A minibinder for an archaeal YhbY family protein

The starting design is a 66-residue minibinder that lays its second and third helices against a helix and a neighbouring strand of its target, a YhbY family RNA-binding protein from an Archaeoglobi archaeon. All structures and effects described here are a structural model's predictions, plausible but untested by experiment.

Target sequence: MLRLCNTMNAIHSKPHVQIGKAGLSEGVIEEIKRQLEDRKVIKIRFMKSIAKKREVVDDLVREIAIRTGCEVEDIRGRTAVIRKVKKEV

Starting design: GNFNDGNPSDEDLRRLERIARDRLRSERALGWIAYYRRLKARRASPRSIRATAAVILRLIAALRAQ

In silico complex, binder last:
């Protein structure tokens, strides 16, 4: 039934991408782009090793949004849900 | 009405921006304000605007607790 996630399903799913101490390498960014193409909405989890404070999680999420062109749908704990932006016109 | 949507007002954003620039030198706060304005300008989804607004509201609350 749910081959593609909507935001609510993604919030409660297992993370599609996990980000650890290597951070937001070019490889991680490309993986996020691939997952967004495949699923439209994905959940990202940040490991404690890279994100000990809420402000760091927020900054990482903003960096992802800028570098992938996605929109942030939810930030809670060490997770974020992002969606592929639909092209206008 | 529209003023009850929970988003920061333009006045709140300008105040946070002034404080971030002048007293805290906070690249974090300035980056988030710029991003929020960009979302509003491109008429991003309400959910995306609300998620970003929540971050900004946390930054404002942190300033008031100092």
């Amino acid at each position: 039934m749910l081959r593609l996630c909507n935001t609510m399903n993604a919030i409660h799913s297992k993370p599609h991408v996990q980000i650890g101490k290597a951070g937001l390498s070019e490889g991680v960014i490309e993986e996020i782009k691939r997952q967004l193409e495949d699923r439209k909405v994905i959940k990202i989890r940040f490991m404690k090793s890279i994100a000990k404070k809420r402000e760091v999680v927020d900054d990482l999420v903003r960096e992802i949004a800028i570098r992938t062109g996605c929109e942030v749908e939810d930030i809670r704990g060490r997770t974020a849900v992002i969606r592929k932006v639909k092209k206008e016109v | 009405g529209n003023f009850n949507d929970g988003n920061p007002s333009d006045e709140d954003l300008r105040r946070l921006e002034r404080i971030a620039r002048d007293r805290l030198r906070s690249e974090r706060a300035l980056g988030w304000i710029a991003y929020y304005r960009r979302l509003k300008a491109r008429r991003a989804s309400p959910r995306s605007i609300r998620a970003t607004a929540a971050v900004i509201l946390r930054l404002i609350a942190a300033l008031r607790a100092q």

From binder helix 2, Arg28 forms a salt bridge with target Asp59, Trp32 lies against target Asp58 and Arg62, and Tyr35 against target Arg62 and Ala65. Along the target's acidic strand, Glu71 pairs with binder Arg42 and Glu73 with binder Arg47, while binder Ser45, Ser48 and Ala51 add hydrogen bonds or packing. Further along helix 3, binder Val55 and Arg58 both meet target Asp58. Each design below is made from the best so far, called the working design, and compared with it.

The first design combines p.Arg42Asn, p.Arg47Tyr and p.Ala51Ser, and is predicted to diminish binding. The binder can no longer be placed reliably, so its new contacts are unknown. Removing the arginines that pair with target Glu71 and Glu73 may matter, but the mutations cannot be judged separately. The starting design stays.

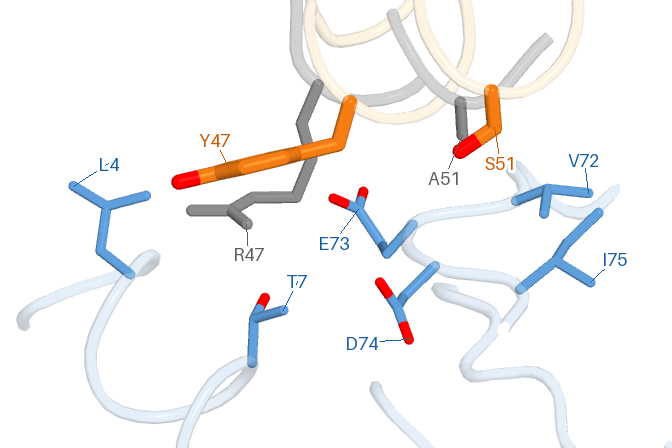
Binder p.Arg47Tyr and p.Ala51Ser near target Thr7, Val72 and Glu73, with old side chains in gray, new ones in orange and target residues in blue. Dashes in these pictures mark polar contacts in a single prediction; the description keeps to bonds found in a majority of the models.

Together, p.Tyr35Phe, p.Arg47Leu and p.Ala62Arg are predicted to boost binding greatly. Binder Phe35 keeps the tyrosine's contacts with target Arg62 and Ala65 and adds Ile66, a nonpolar neighbour suited to a ring without a hydroxyl. Binder Leu47 rests on target Glu73 without the former salt bridge, and the binder's new Arg62 pairs with target Glu55, where alanine had no stable contact. The backbones of binder Gly31 and Ser45 gain hydrogen bonds to target Arg62 and Glu71 respectively, while binder Ser48 loses those to Glu71 and Glu73. No single mutation can take the credit, and all three enter the working design.

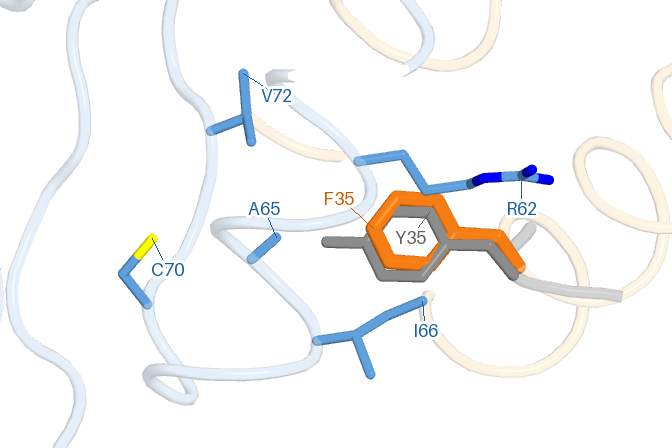
Binder p.Tyr35Phe beside target Arg62, Ala65 and Ile66.

In the loop near the binder's N-terminus, p.Asp5Pro brings a large predicted boost to binding. Neither residue makes lasting contact with the target, so the contacts do not explain this. Proline restricts the backbone and might steady the loop. The mutation is kept.

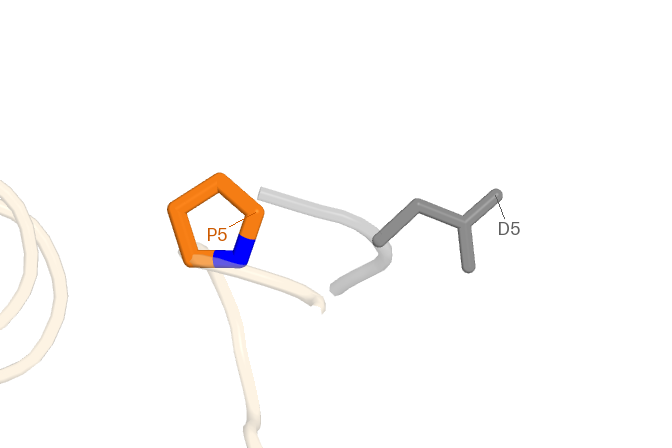
Binder p.Asp5Pro, with the old binder laid onto the new pose and no target residue near enough to draw.

With p.Ala51Val in helix 3, the prediction is a boost to binding. Alanine only grazes the target strand, whereas valine packs against target Glu73 and Ile75. The larger nonpolar side chain probably fills the space better, outweighing the loss of binder Ser48's hydrogen bond to the target Val72 backbone and of binder Arg58's packing against target Arg54. Val51 joins the working design.

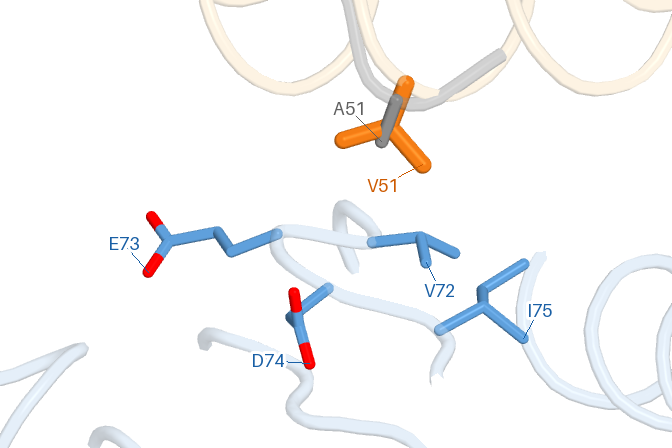
Binder p.Ala51Val beside target residues Val72 to Ile75.

A design carrying p.Trp32Asp, p.Ala44Asn and p.Ser48His is predicted to diminish binding sharply. It yields no dependable pose. In the working design, binder Trp32 covers target Asp58 and Arg62 and hydrogen bonds to Asp59, so aspartate would trade a broad ring for a negative charge among acids. The other mutations, both near target Glu71, may contribute. None is kept.

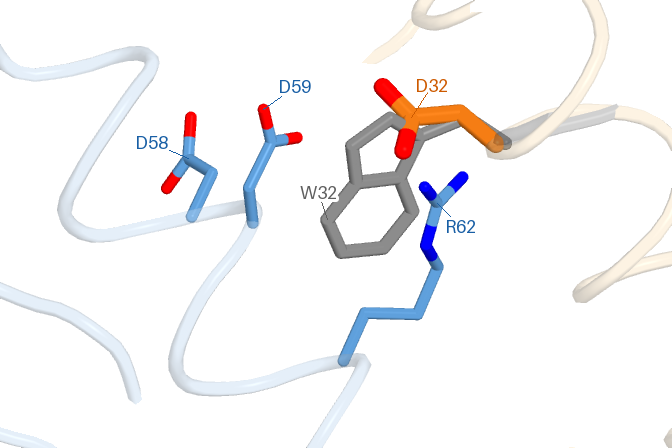
Binder p.Trp32Asp near target Asp58, Asp59 and Arg62, with the variant laid onto the earlier design's pose.

The charge reversal p.Arg38Glu in helix 2 leaves predicted binding about the same. Arginine only brushes target Ile66, and glutamate has no persistent contact, which suggests a position at the rim of the interface. The working design retains Arg38.

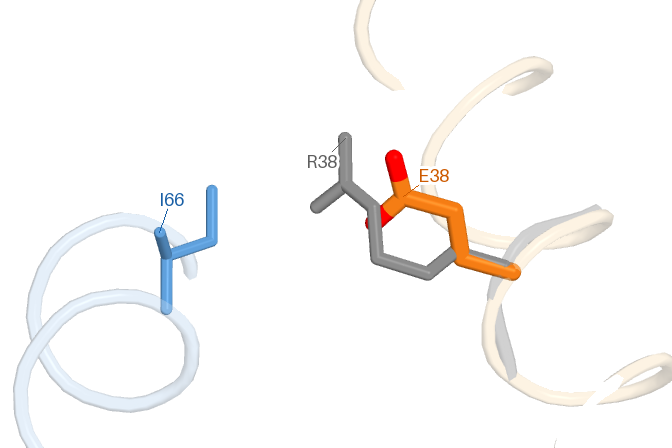
Binder p.Arg38Glu near target Ile66.

Combining p.Ala44Asp, p.Val55Phe and p.Leu59Phe is predicted to diminish binding severely, and the set is dropped. Without a trustworthy pose, any explanation is tentative. Binder Val55 sits against target Asp58 and binder Leu59 just reaches target Glu55, so aromatic rings could crowd that helix. Aspartate at binder position 44 could also repel target Glu71.

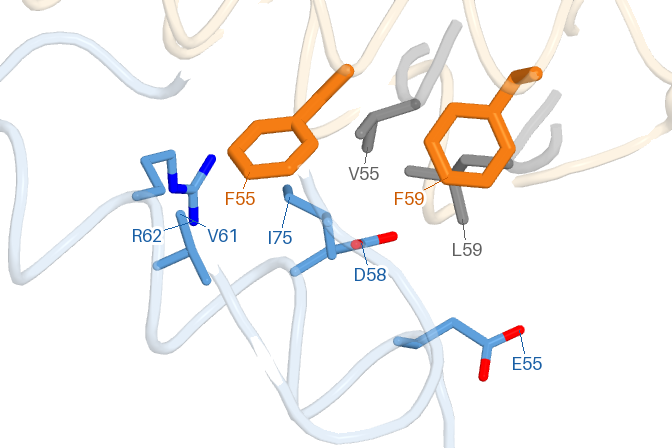
Binder p.Val55Phe and p.Leu59Phe with target Glu55, Asp58, Val61, Arg62 and Ile75.

On its own, p.Val55Ala is predicted to diminish binding greatly. Valine packs against target Asp58, which alanine hardly reaches, and binder Arg28 also loses its packing against target Glu55. Valine's bulk seems to help seat the binder, even though its partner is a charged residue. Val55 stays.

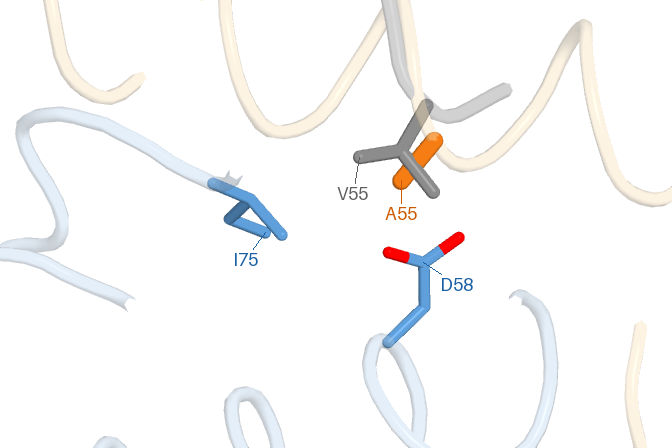
Binder p.Val55Ala near target Asp58 and Ile75.

Predicted binding diminishes steeply with p.Ser48Glu, early in helix 3. Like serine, the glutamate lies against target Glu71, and it adds a hydrogen bond to the target Val72 backbone. However, it puts negative charges side by side, and the backbone of binder Ser45 loses its hydrogen bond to Glu71. Repulsion probably outweighs the new bond, and Ser48 is retained.

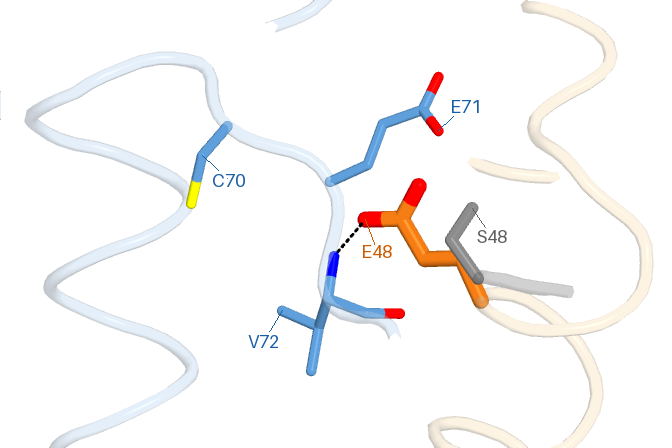
Binder p.Ser48Glu beside target Cys70, Glu71 and Val72.

Later in the same helix, p.Leu59Lys is predicted to diminish binding strongly. Leucine has only a glancing contact with target Glu55. Lysine forms a salt bridge with target Asp58, but binder Arg62 stops packing against Glu55. Since Asp58 already pairs with binder Arg58, another positive charge may add little while unsettling its neighbours. The working design keeps leucine.

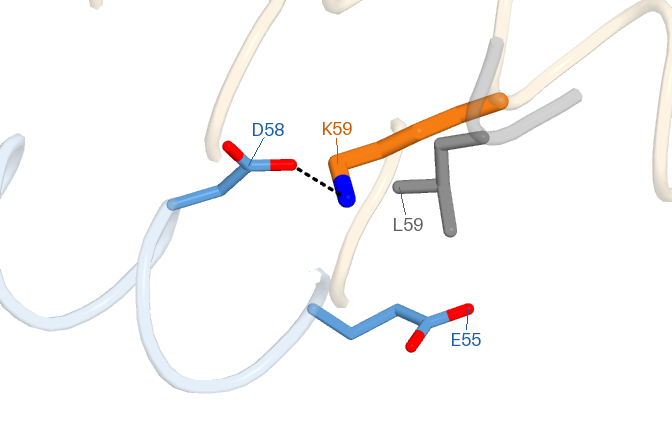
Binder p.Leu59Lys near target Glu55 and Asp58.

The helix 2 mutation p.Arg28Gln is predicted to diminish binding by a wide margin. Arginine lies along target Glu55 and Asp59 and forms a salt bridge with the latter. Glutamine hydrogen bonds to Asp59 and the Glu55 backbone, and the binder shifts on the target. Neutral hydrogen bonds appear to be a poor substitute for arginine's charge and reach on this acidic patch, and Arg28 remains.

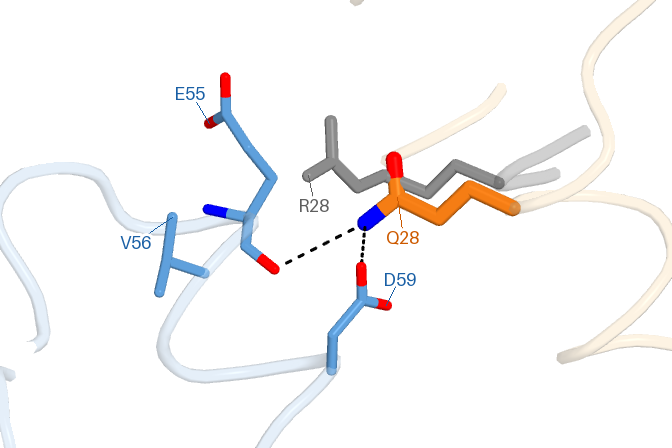
Binder p.Arg28Gln with target Glu55, Val56 and Asp59.

When p.Trp32Tyr, p.Arg38Asn and p.Leu47Lys come together, predicted binding is greatly diminished. The complex has no reliable arrangement from which to read contacts. Tyrosine may fail to reproduce tryptophan's fit against target Asp58, Asp59 and Arg62, but the changes near target Ile66 and Glu73 prevent a firm assignment. All three are discarded.

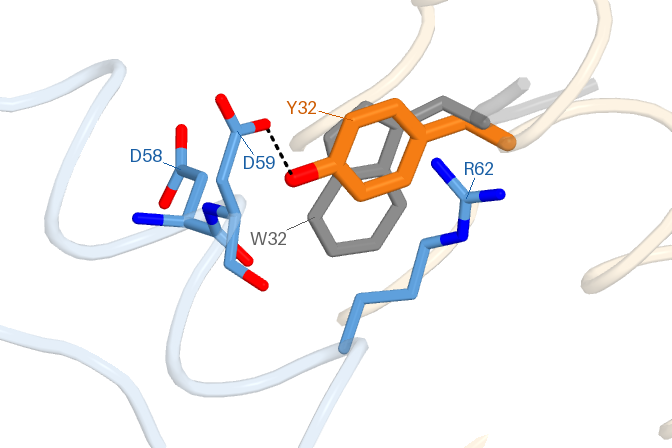
Binder p.Trp32Tyr beside target Asp58, Asp59 and Arg62.

The design with p.Leu59Asn is predicted to diminish binding. Asparagine skims target Glu55, as leucine does, and also Asp58, while binder Arg58 regains its packing against target Arg54. These small changes do not account for the result. Asparagine's weaker tendency to form a helix is one possible cause. Leu59 stays.

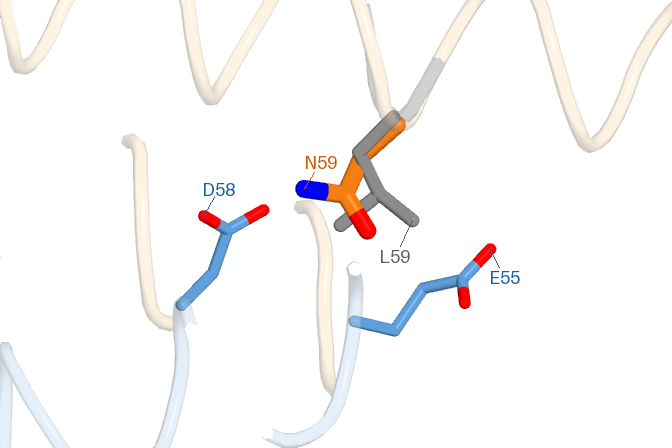
Binder p.Leu59Asn near target Glu55 and Asp58.

Restoring a starting residue with p.Leu47Arg is predicted to make little difference to binding. Leucine simply rests on target Glu73. Arginine also reaches target Thr7, hydrogen bonds to the Glu73 backbone and forms salt bridges with target Glu73 and Asp74. The cost of ordering a flexible, charged side chain and stripping away its water may cancel those gains. The working design keeps Leu47.

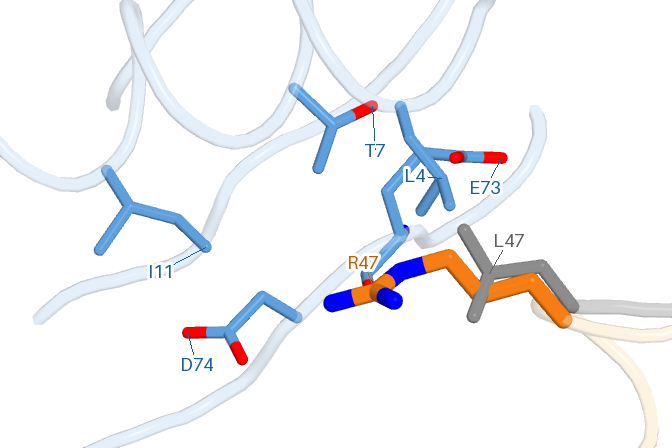
Binder p.Leu47Arg with target Thr7, Glu73 and Asp74.

With p.Arg38Tyr, predicted binding is essentially unchanged. The ring finds no stable partner to replace arginine's faint contact with target Ile66. As with glutamate, this suggests that the position contributes little, and the mutation is not adopted.

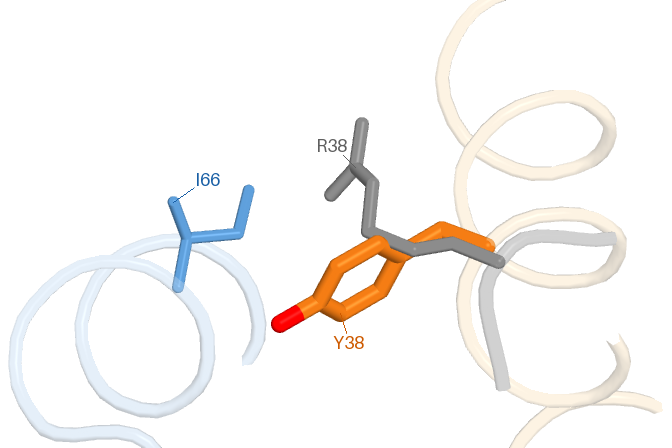
Binder p.Arg38Tyr near target Ile66.

Swapping isomers with p.Leu59Ile is predicted to diminish binding. The light contact with target Glu55 disappears. Because isoleucine is similarly nonpolar, this result and those for lysine and asparagine suggest that leucine's particular shape matters, perhaps in supporting helix 3. Leucine is retained.

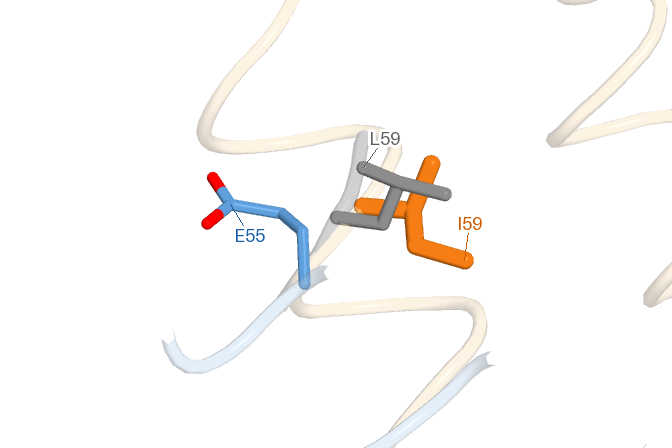
Binder p.Leu59Ile near target Glu55.

In helix 2, p.Arg28His, p.Gly31Trp and p.Phe35Trp are together predicted to diminish binding greatly. Binder His28 hydrogen bonds to target Asp59 in place of the salt bridge. Binder Trp31 lacks glycine's backbone hydrogen bond to target Arg62 and takes over the patch of Arg62, Ala65 and Ile66 that Phe35 held, leaving binder Trp35 just grazing target Cys70. Binder Trp32 loses its hold on target Asp58 and Asp59, and binder Ser45 its backbone bond to target Glu71, although binder Ser48 and Arg58 regain earlier contacts. Crowding is a plausible cause, but the individual effects are unresolved. The set is not kept.

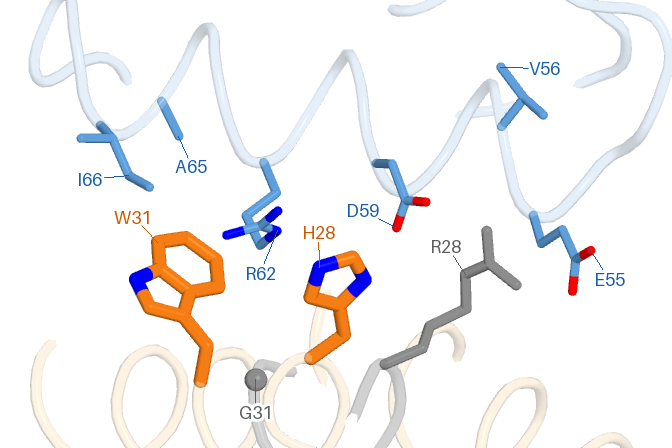
Binder p.Arg28His and p.Gly31Trp with target Glu55, Asp59, Arg62, Ala65 and Ile66.

The best design overall carries p.Asp5Pro, p.Tyr35Phe, p.Arg47Leu, p.Ala51Val and p.Ala62Arg. It is predicted to bind far better than the starting design, and its interface is modelled with confidence.

Final design: GNFNPGNPSDEDLRRLERIARDRLRSERALGWIAFYRRLKARRASPLSIRVTAAVILRLIARLRAQ

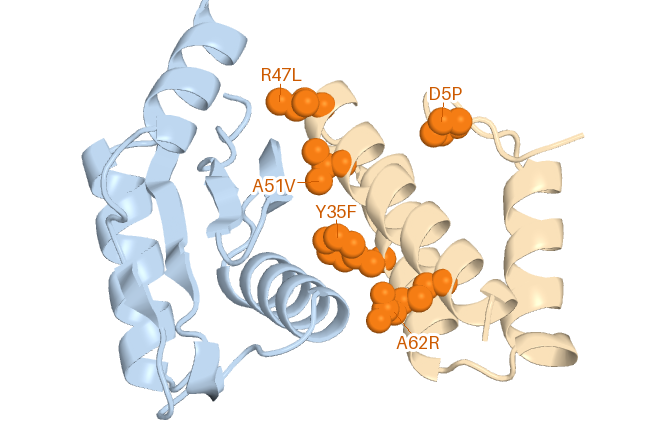
The whole final complex, with the target in pale blue, the binder in pale orange and side chains that differ from the start as orange spheres.

Against this target, the predictions favor arginines facing the acidic residues of its helix, alongside closely fitted nonpolar side chains. Binder Arg28, Arg58 and Arg62 pair with target Asp59, Asp58 and Glu55 respectively, with the clearest evidence for Arg28. Binder Trp32 and Phe35 cover the target helix from Asp58 to Ile66, and binder Gly31 leaves room for a backbone hydrogen bond to target Arg62, though these positions change only in combination with others. Valine is favored over alanine at binder positions 51 and 55, against the target strand and Asp58. Small, neutral serines at binder positions 45 and 48 suit the surroundings of target Glu71. Binder Pro5 and Leu59 are favored despite little or no direct contact, while position 47 accepts leucine or arginine and position 38 tolerates varied chemistry.

The predictions argue against placing an acid beside target Glu71, neutralizing binder Arg28, shrinking Val55 or replacing Leu59. Less directly, they disfavor replacing binder Trp32 or adding bulky rings at positions 31 and 55. An extra salt bridge is not enough by itself to boost predicted binding, especially when it disturbs packing that is already in place.